User: Which surface of the target does the binder cover? The target is the InsJ-like helix-turn-helix domain protein of insertion element IS150, from Flavobacterium, and the binder is a three-letter-code puzzle to me until I see both chains.
Target sequence: MEFRNHPLIAGLRINEDGTEIYYQGVLLKPFVNDKNRKNPTLKVNFINKAHSVSKLVCEAWNGLRANTGLRVSKINDLADNHYSNLEWKEGSSNGVGVFKQKLKLEDTEEITELIKSNKPIKEIASAYGVHDATIYRIKRKYDQNKEDQ
Starting binder sequence: SFFSGISAEKMTDETMEKIVRRFVDAKINGSPDRREIIELLREAGFSSEEIVAILRYMRLAFQYLMDDDDDDEEYAFESMYQMMRDSFRALQ

Here is the predicted structure of the unmutated complex.
Amino acid sequence: MEFRNHPLIAGLRINEDGTEIYYQGVLLKPFVNDKNRKNPTLKVNFINKAHSVSKLVCEAWNGLRANTGLRVSKINDLADNHYSNLEWKEGSSNGVGVFKQKLKLEDTEEITELIKSNKPIKEIASAYGVHDATIYRIKRKYDQNKEDQ
Amino acid sequence: SFFSGISAEKMTDETMEKIVRRFVDAKINGSPDRREIIELLREAGFSSEEIVAILRYMRLAFQYLMDDDDDDEEYAFESMYQMMRDSFRALQ
Repeated sequence: MEFRNHPLIAGLRINEDGTEIYYQGVLLKPFVNDKNRKNPTLKVNFINKAHSVSKLVCEAWNGLRANTGLRVSKINDLADNHYSNLEWKEGSSNGVGVFKQKLKLEDTEEITELIKSNKPIKEIASAYGVHDATIYRIKRKYDQNKEDQ
Repeated sequence: SFFSGISAEKMTDETMEKIVRRFVDAKINGSPDRREIIELLREAGFSSEEIVAILRYMRLAFQYLMDDDDDDEEYAFESMYQMMRDSFRALQ
């Protein structure tokens, strides 16, 4: 039986199929949340909320989802939550590509900090899912504002 | 880990509480402004790359906490603070 650390939640350890999940060394008790839900799911409680076992297994063993539009999905709906039966798949509200999300003001502030540290523009563009030209425009505005002072 | 190469000793409990509170309040109220958080982290001595790593962690943690149908905004600050504190303590 092999365990992995969750990549985001410190102290969370998860085996290959989520049958044993430890938070801060304490074995979590699973339960089924099926109060009139269409697709009842196996969950565990920690950090003030219920967490989906399949999502935790997928995150720990397959990695964090590449974008916010992906949802955990069983490859075989009749099989268990083993990570080999889990994948990140487009959700029912999917209608966006990788570059459909527009940069927000907070993204521009982060990008400006990376420009100050001389991080390559191509790496910044990839990290934020935008074209290099978008980062060049932000850099041009930053350089313009610095000159006007 | 998200915090590879970050000097965890620069993060005080006071600074952590302030940045988490401001981040959560901004997300709930729809405000985009992170300038105060950036300045608090700079005053604590974090580099630009460290600041961006911390902001990325906070964004992903908040998305994780608010991603389920059963999400409860009432505990958003406490849950996010706990996640962030645990992550920084794991570096020491």

Advisor: It covers a mixed surface. One part is greasy, around the target's Leu8 and Ile9. Beside it lies a basic patch with Lys49, Lys55 and Arg65, and further along an acidic helix carries Glu106, Glu109, Glu110 and Glu113. Binder helix 3 runs across much of this, helices 1 and 2 lean toward the acidic helix, and an acidic loop and helix 4 face the basic side. Structures and binding effects alike are computed here, not measured.

User: Start in helix 3 of the binder. What does alanine in place of Tyr57 do?

Advisor: Predicted affinity falls, so the parent stays. In the parent, Tyr57 packs against the target's Leu8. Alanine's modelled position is too uncertain to read contacts from, but it lacks the aromatic ring, and lost packing on Leu8 probably explains the drop.

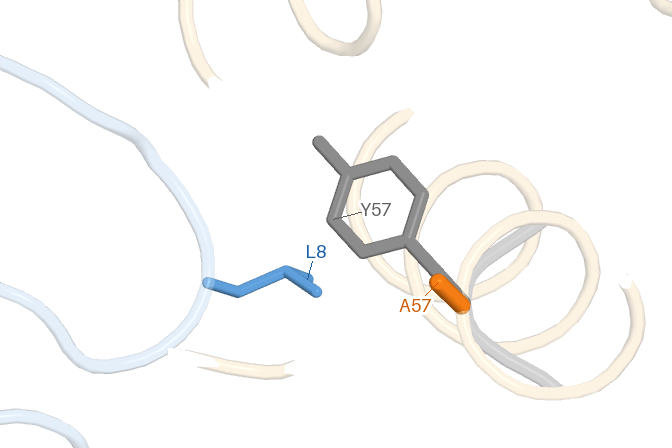
Alanine (orange) in place of the binder's Tyr57 (gray), with the target's Leu8 in blue. Only one of the repeated predictions is pictured each time, with dashes for its possible hydrogen bonds; the text follows the consensus of the predictions, so the two can differ.

User: And histidine in place of Arg42, in helix 2?

Advisor: This mutant is predicted to destabilize the complex, and the parent is kept. Arg42 forms a salt bridge with the target's Glu113, although the target's Lys116, also positive, is close by. Histidine is smaller and mostly uncharged at neutral pH, so it likely answers Glu113 less well; its own placement is unclear.

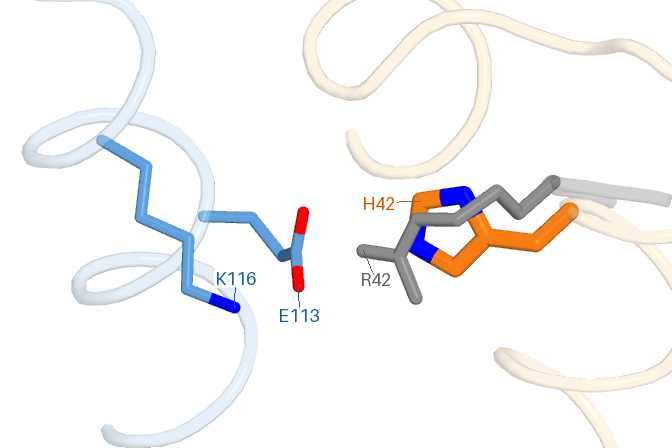
Histidine in place of the binder's Arg42, near the target's Glu113 and Lys116.

User: In the acidic loop, what about leucine in place of Asp71?

Advisor: Predicted affinity rises, and this mutant becomes the parent. Asp71 forms a salt bridge with the target's Lys49. Leu71 gives that up and packs against Asn48 and Lys49 instead, while the binder's Glu49 gains a salt bridge with the target's Lys119. Perhaps a greasy side chain uses the carbon chain of Lys49 better than one more acid in a crowded acidic loop.

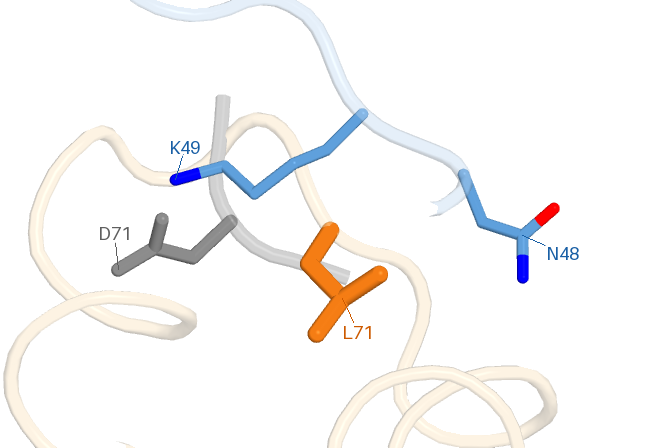
Leucine in place of the binder's Asp71, beside the target's Asn48 and Lys49.

User: Now helix 1: arginine in place of Lys27?

Advisor: The substitution is neutral in silico, and the parent carries on unchanged. Lysine and arginine both form a salt bridge with the target's Glu106. Both are long and positive, which plausibly makes them interchangeable here.

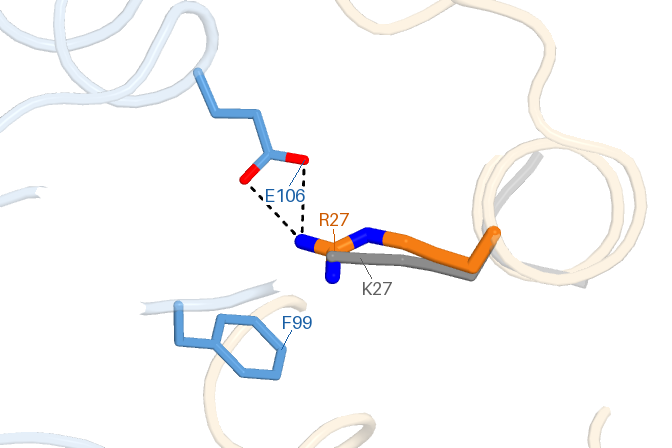
Arginine in place of the binder's Lys27, with the target's Phe99 and Glu106.

User: Take two substitutions together: tyrosine in place of Asp68 in the loop, and glycine in place of Glu78 in helix 4.

Advisor: The double mutant underperforms the parent in silico and is dropped. Asp68 sits only lightly against the target's Lys49 and Lys55, and Glu78 just grazes Asn48. Neither new residue is placed reliably. Losing two negative charges near a basic patch may hurt, but the pair doesn't show which substitution matters.

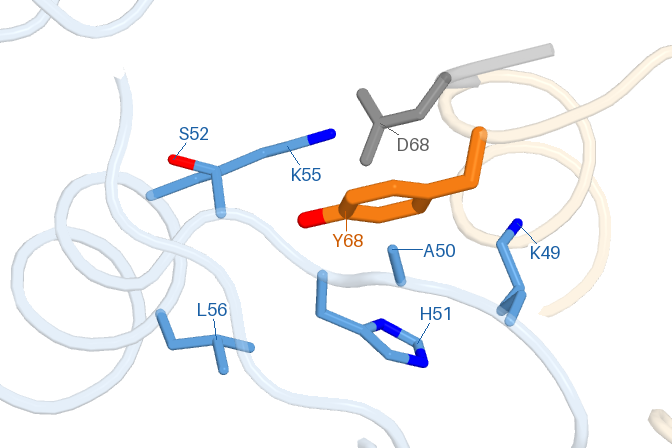
Tyrosine in place of the binder's Asp68, near the target's Lys49, Ala50, His51, Ser52, Lys55 and Leu56.

User: Back in helix 3, what about phenylalanine in place of Leu55 together with valine in place of Tyr64?

Advisor: Predicted affinity falls, and the parent stays. Leu55 makes only slight contact with the target's Glu110, and Phe55 finds no lasting partner. Tyr64 packs across Leu8, Ile9, His51, Lys55, Leu56 and Glu59, and hydrogen-bonds to His51; Val64 packs only on His6 and Glu59. The binder also shifts, losing the salt bridges from Lys27 and Arg34 to Glu106. Valine's smaller size may contribute, but the two substitutions can't be separated.

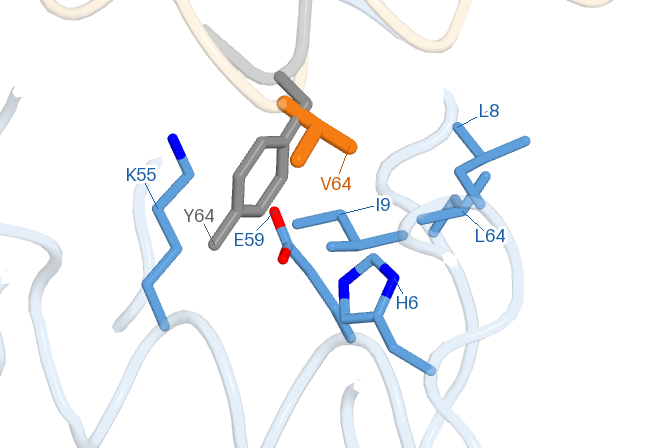
Valine in place of the binder's Tyr64, with the target's His6, Leu8, Ile9, Lys55, Glu59 and Leu64.

User: What happens with asparagine in place of Asp67, at the start of the acidic loop?

Advisor: The mutant is predicted to destabilize the complex strongly, so the parent is retained. Asp67 forms salt bridges with two target residues, Lys55 and Arg65. Asparagine is nearly the same size but uncharged, so the missing negative charge is the likely cause, even though the new side chain's position is uncertain.

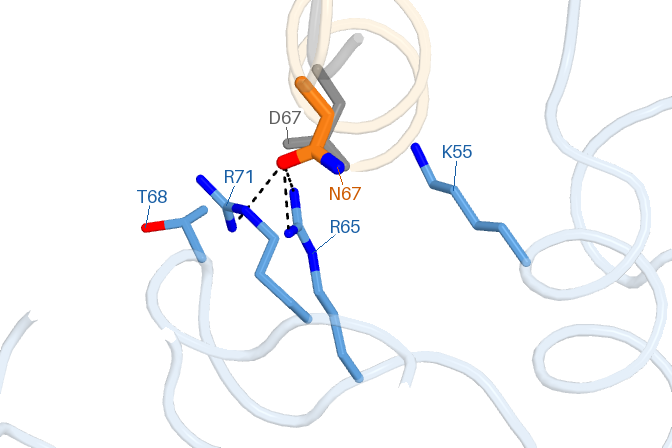
Asparagine in place of the binder's Asp67, near the target's Lys55, Arg65, Thr68 and Arg71.

User: Then a substitution that keeps the charge: glutamate in place of Asp86, in helix 4?

Advisor: It underperforms the parent in silico and isn't carried forward. Asp86 hydrogen-bonds to the target's Tyr23 and Gln24; Glu86 keeps only Gln24. Elsewhere, Asp70 loses its salt bridge with Lys43 and Met83 its packing on Leu8. With charge unchanged, the longer side chain probably fits this spot less well.

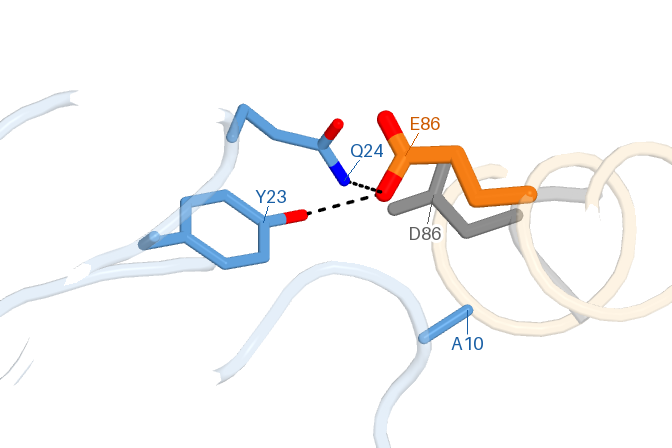
Glutamate in place of the binder's Asp86, by the target's Ala10, Tyr23 and Gln24.

User: Also in helix 4, histidine in place of Ser79 plus methionine in place of Gln82?

Advisor: Predicted affinity falls sharply, and the parent remains. The side chain of Ser79 hydrogen-bonds to Asn48 and to the backbone of Ile47, while Gln82 hydrogen-bonds to Tyr23. Neither replacement is confidently placed. Methionine can't replace glutamine's side-chain hydrogen bond, and histidine is much bulkier than serine; either could be responsible.

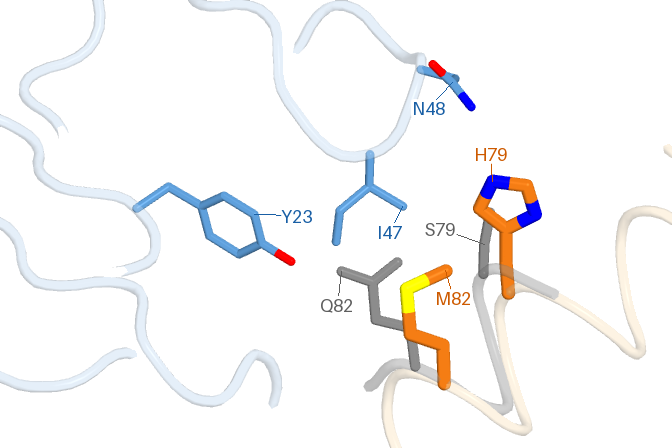
Histidine and methionine in place of the binder's Ser79 and Gln82, facing the target's Tyr23, Ile47 and Asn48.

User: What about lysine in place of Glu78, on the same helix?

Advisor: Predicted affinity hardly changes, and the parent is kept. Residue 78 only brushes the target's Asn48 before and after, so reversing its charge probably has little to act on. Small contact changes in the nearby loop, some gained and some lost, leave no net effect.

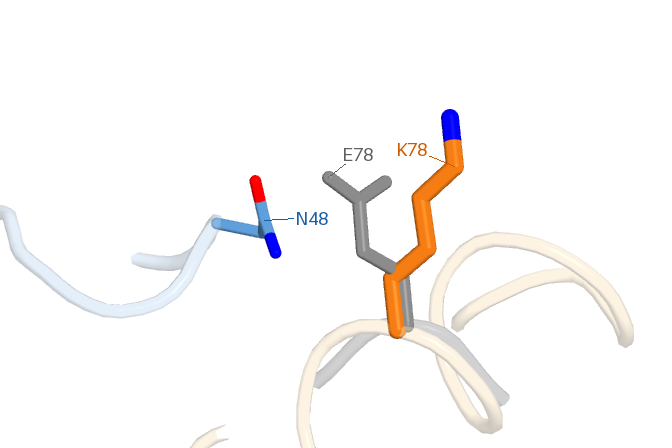
Lysine in place of the binder's Glu78, near the target's Asn48.

User: Another pair: methionine in place of Lys27 and arginine in place of Val52.

Advisor: This double mutant roughly matches the parent in silico, so the parent stays. That is surprising. Lys27 loses its salt bridge with Glu106, and Val52 its packing on Glu110, Glu113 and Leu114. Neither new residue holds a steady contact, the binder shifts, and Arg34 and Arg42 lose their salt bridges too. The listed contacts don't explain why the prediction holds level.

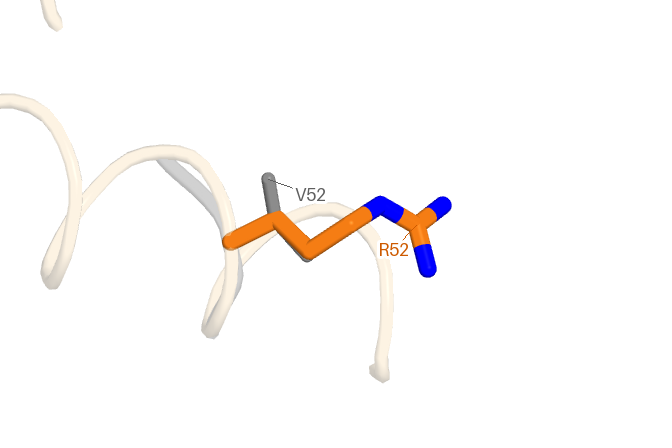
Arginine in place of the binder's Val52, with no target residue close enough to draw.

User: Return to the loop, where the parent has Leu71. How does methionine do in its place?

Advisor: It performs on a par with the parent, which isn't replaced. Leu71 packs on the target's Asn48 and Lys49; Met71 keeps Lys49. Both side chains are greasy and similar in size, which may be why the swap is tolerated.

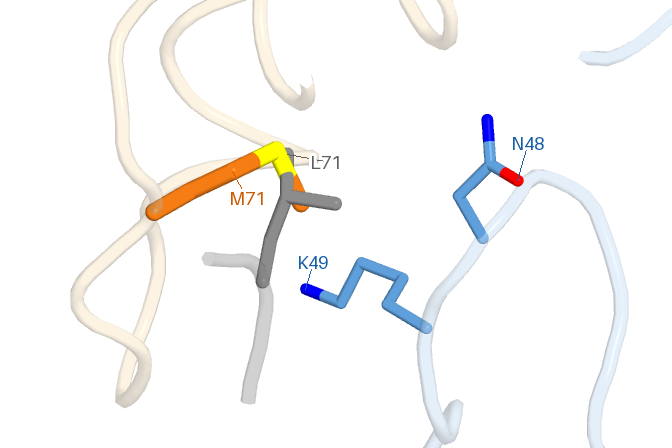
Methionine in place of the binder's Leu71, with the target's Asn48 and Lys49.

User: In helix 3, try alanine in place of Leu60 along with leucine in place of Tyr64.

Advisor: The double mutant outperforms the parent in silico and takes its place. Ala60 now packs on the target's Leu8, which Leu60 scarcely reached. Leu64 keeps the packing on Leu8 and Ile9 and the backbone hydrogen bond to Lys49, but gives up Tyr64's contacts with His51, Lys55, Leu56 and Glu59. Arg56 gains a hydrogen bond to Tyr128. Greasy side chains plausibly suit Leu8 and Ile9, though the credit can't be divided.

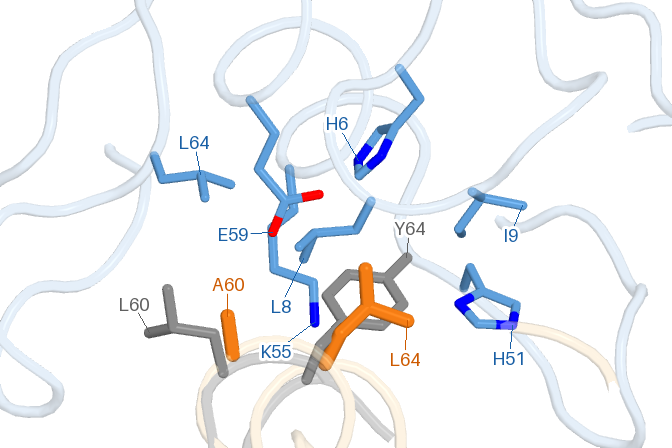
Alanine and leucine in place of the binder's Leu60 and Tyr64, around the target's His6, Leu8, Ile9, His51, Lys55, Glu59 and Leu64.

User: Next, the loop before helix 2: serine in place of both Asp33 and Arg34?

Advisor: Predicted affinity rises, and this mutant is the new parent. Asp33 has no steady contact in the old parent; Ser33 hydrogen-bonds to the target's Glu109. Arg34 gives up a salt bridge with Glu106, while Ser34 forms a backbone hydrogen bond to Glu109. Removing an acid near the acidic helix may help, but the two substitutions came together.

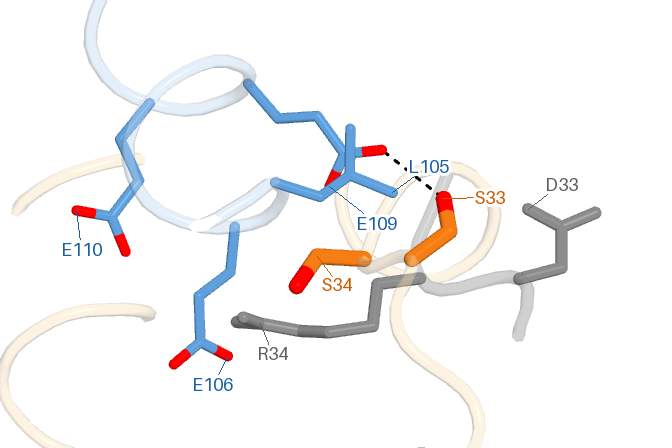
Serines in place of the binder's Asp33 and Arg34, near the target's Leu105, Glu106, Glu109 and Glu110.

User: What if serine replaces Ile38 in helix 2 while phenylalanine replaces Leu71 in the loop?

Advisor: The pair is predicted to destabilize the complex badly, and the parent stands. Ile38 packs on the target's Glu113; Ser38 hydrogen-bonds to Glu109 instead, while Ser33 and Ser34 lose their bonds to that same residue. Leu71 touches Asn48 only lightly here, and Phe71 holds nothing steadily. Lost greasy bulk at 38 may matter, but contacts are gained as well as lost, and they don't account for so large a drop.

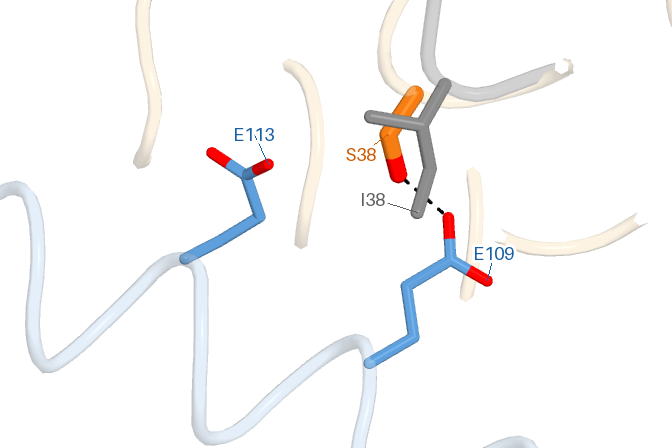
Serine in place of the binder's Ile38, beside the target's Glu109 and Glu113.

User: And proline in place of Asp70, in the same loop as Leu71?

Advisor: This mutant is predicted to stabilize the complex, and it becomes the parent. Residue 70 has no steady target contact before or after, though neighbouring Leu71 now packs on Lys49. The contacts explain little; removing one negative charge from a crowded acidic loop may ease repulsion within the binder.

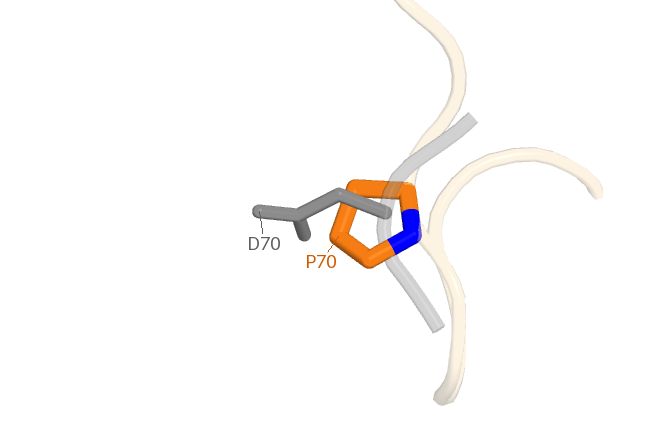
Proline in place of the binder's Asp70, with no target residue close enough to draw.

User: So which design is the best overall, and how does it compare with the start?

Advisor: The proline mutant is. It carries Ser33, Ser34, Ala60, Leu64, Pro70 and Leu71, and its predicted affinity is far above that of the starting design.
Final binder sequence: SFFSGISAEKMTDETMEKIVRRFVDAKINGSPSSREIIELLREAGFSSEEIVAILRYMRAAFQLLMDDDPLDEEYAFESMYQMMRDSFRALQ

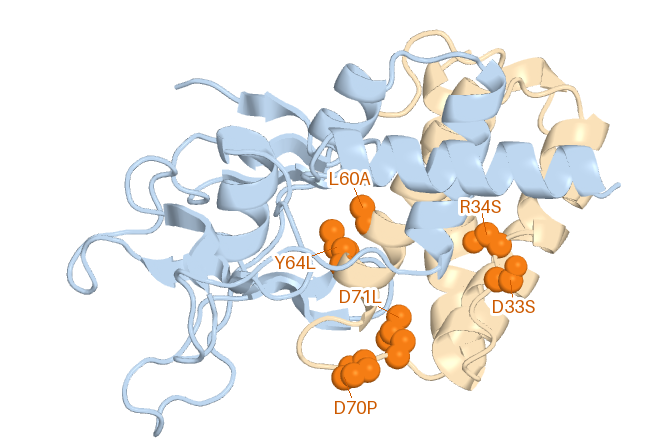
The final complex, target in pale blue and binder in pale orange, with the substituted side chains as orange spheres.

User: What, then, does this target want from a binder?

Advisor: The predictions favor matching each patch in kind. Against Leu8 and Ile9, they favor keeping Tyr57 over alanine, with Ala60 and Leu64 beside it, a pair tested only together. Toward the basic patch, Asp67 needs its negative charge, yet more acid isn't always better: leucine or methionine at 71 beats aspartate, and proline does at 70. Toward the acidic helix, Arg42 is preferred to histidine, and serines at 33 and 34 work as a pair. Lys27 looks less critical, since arginine matches it and even methionine is tolerated alongside Arg52.

In helix 4, Asp86 is favored over the longer glutamate, and Ser79 and Gln82 are best left polar and unchanged, though which matters more is unknown. Position 78 tolerates lysine. Avoid removing the charge at 67, and be wary of serine at 38 with phenylalanine at 71, or valine at 64 with phenylalanine at 55; those pairs fare poorly, without showing which member is to blame.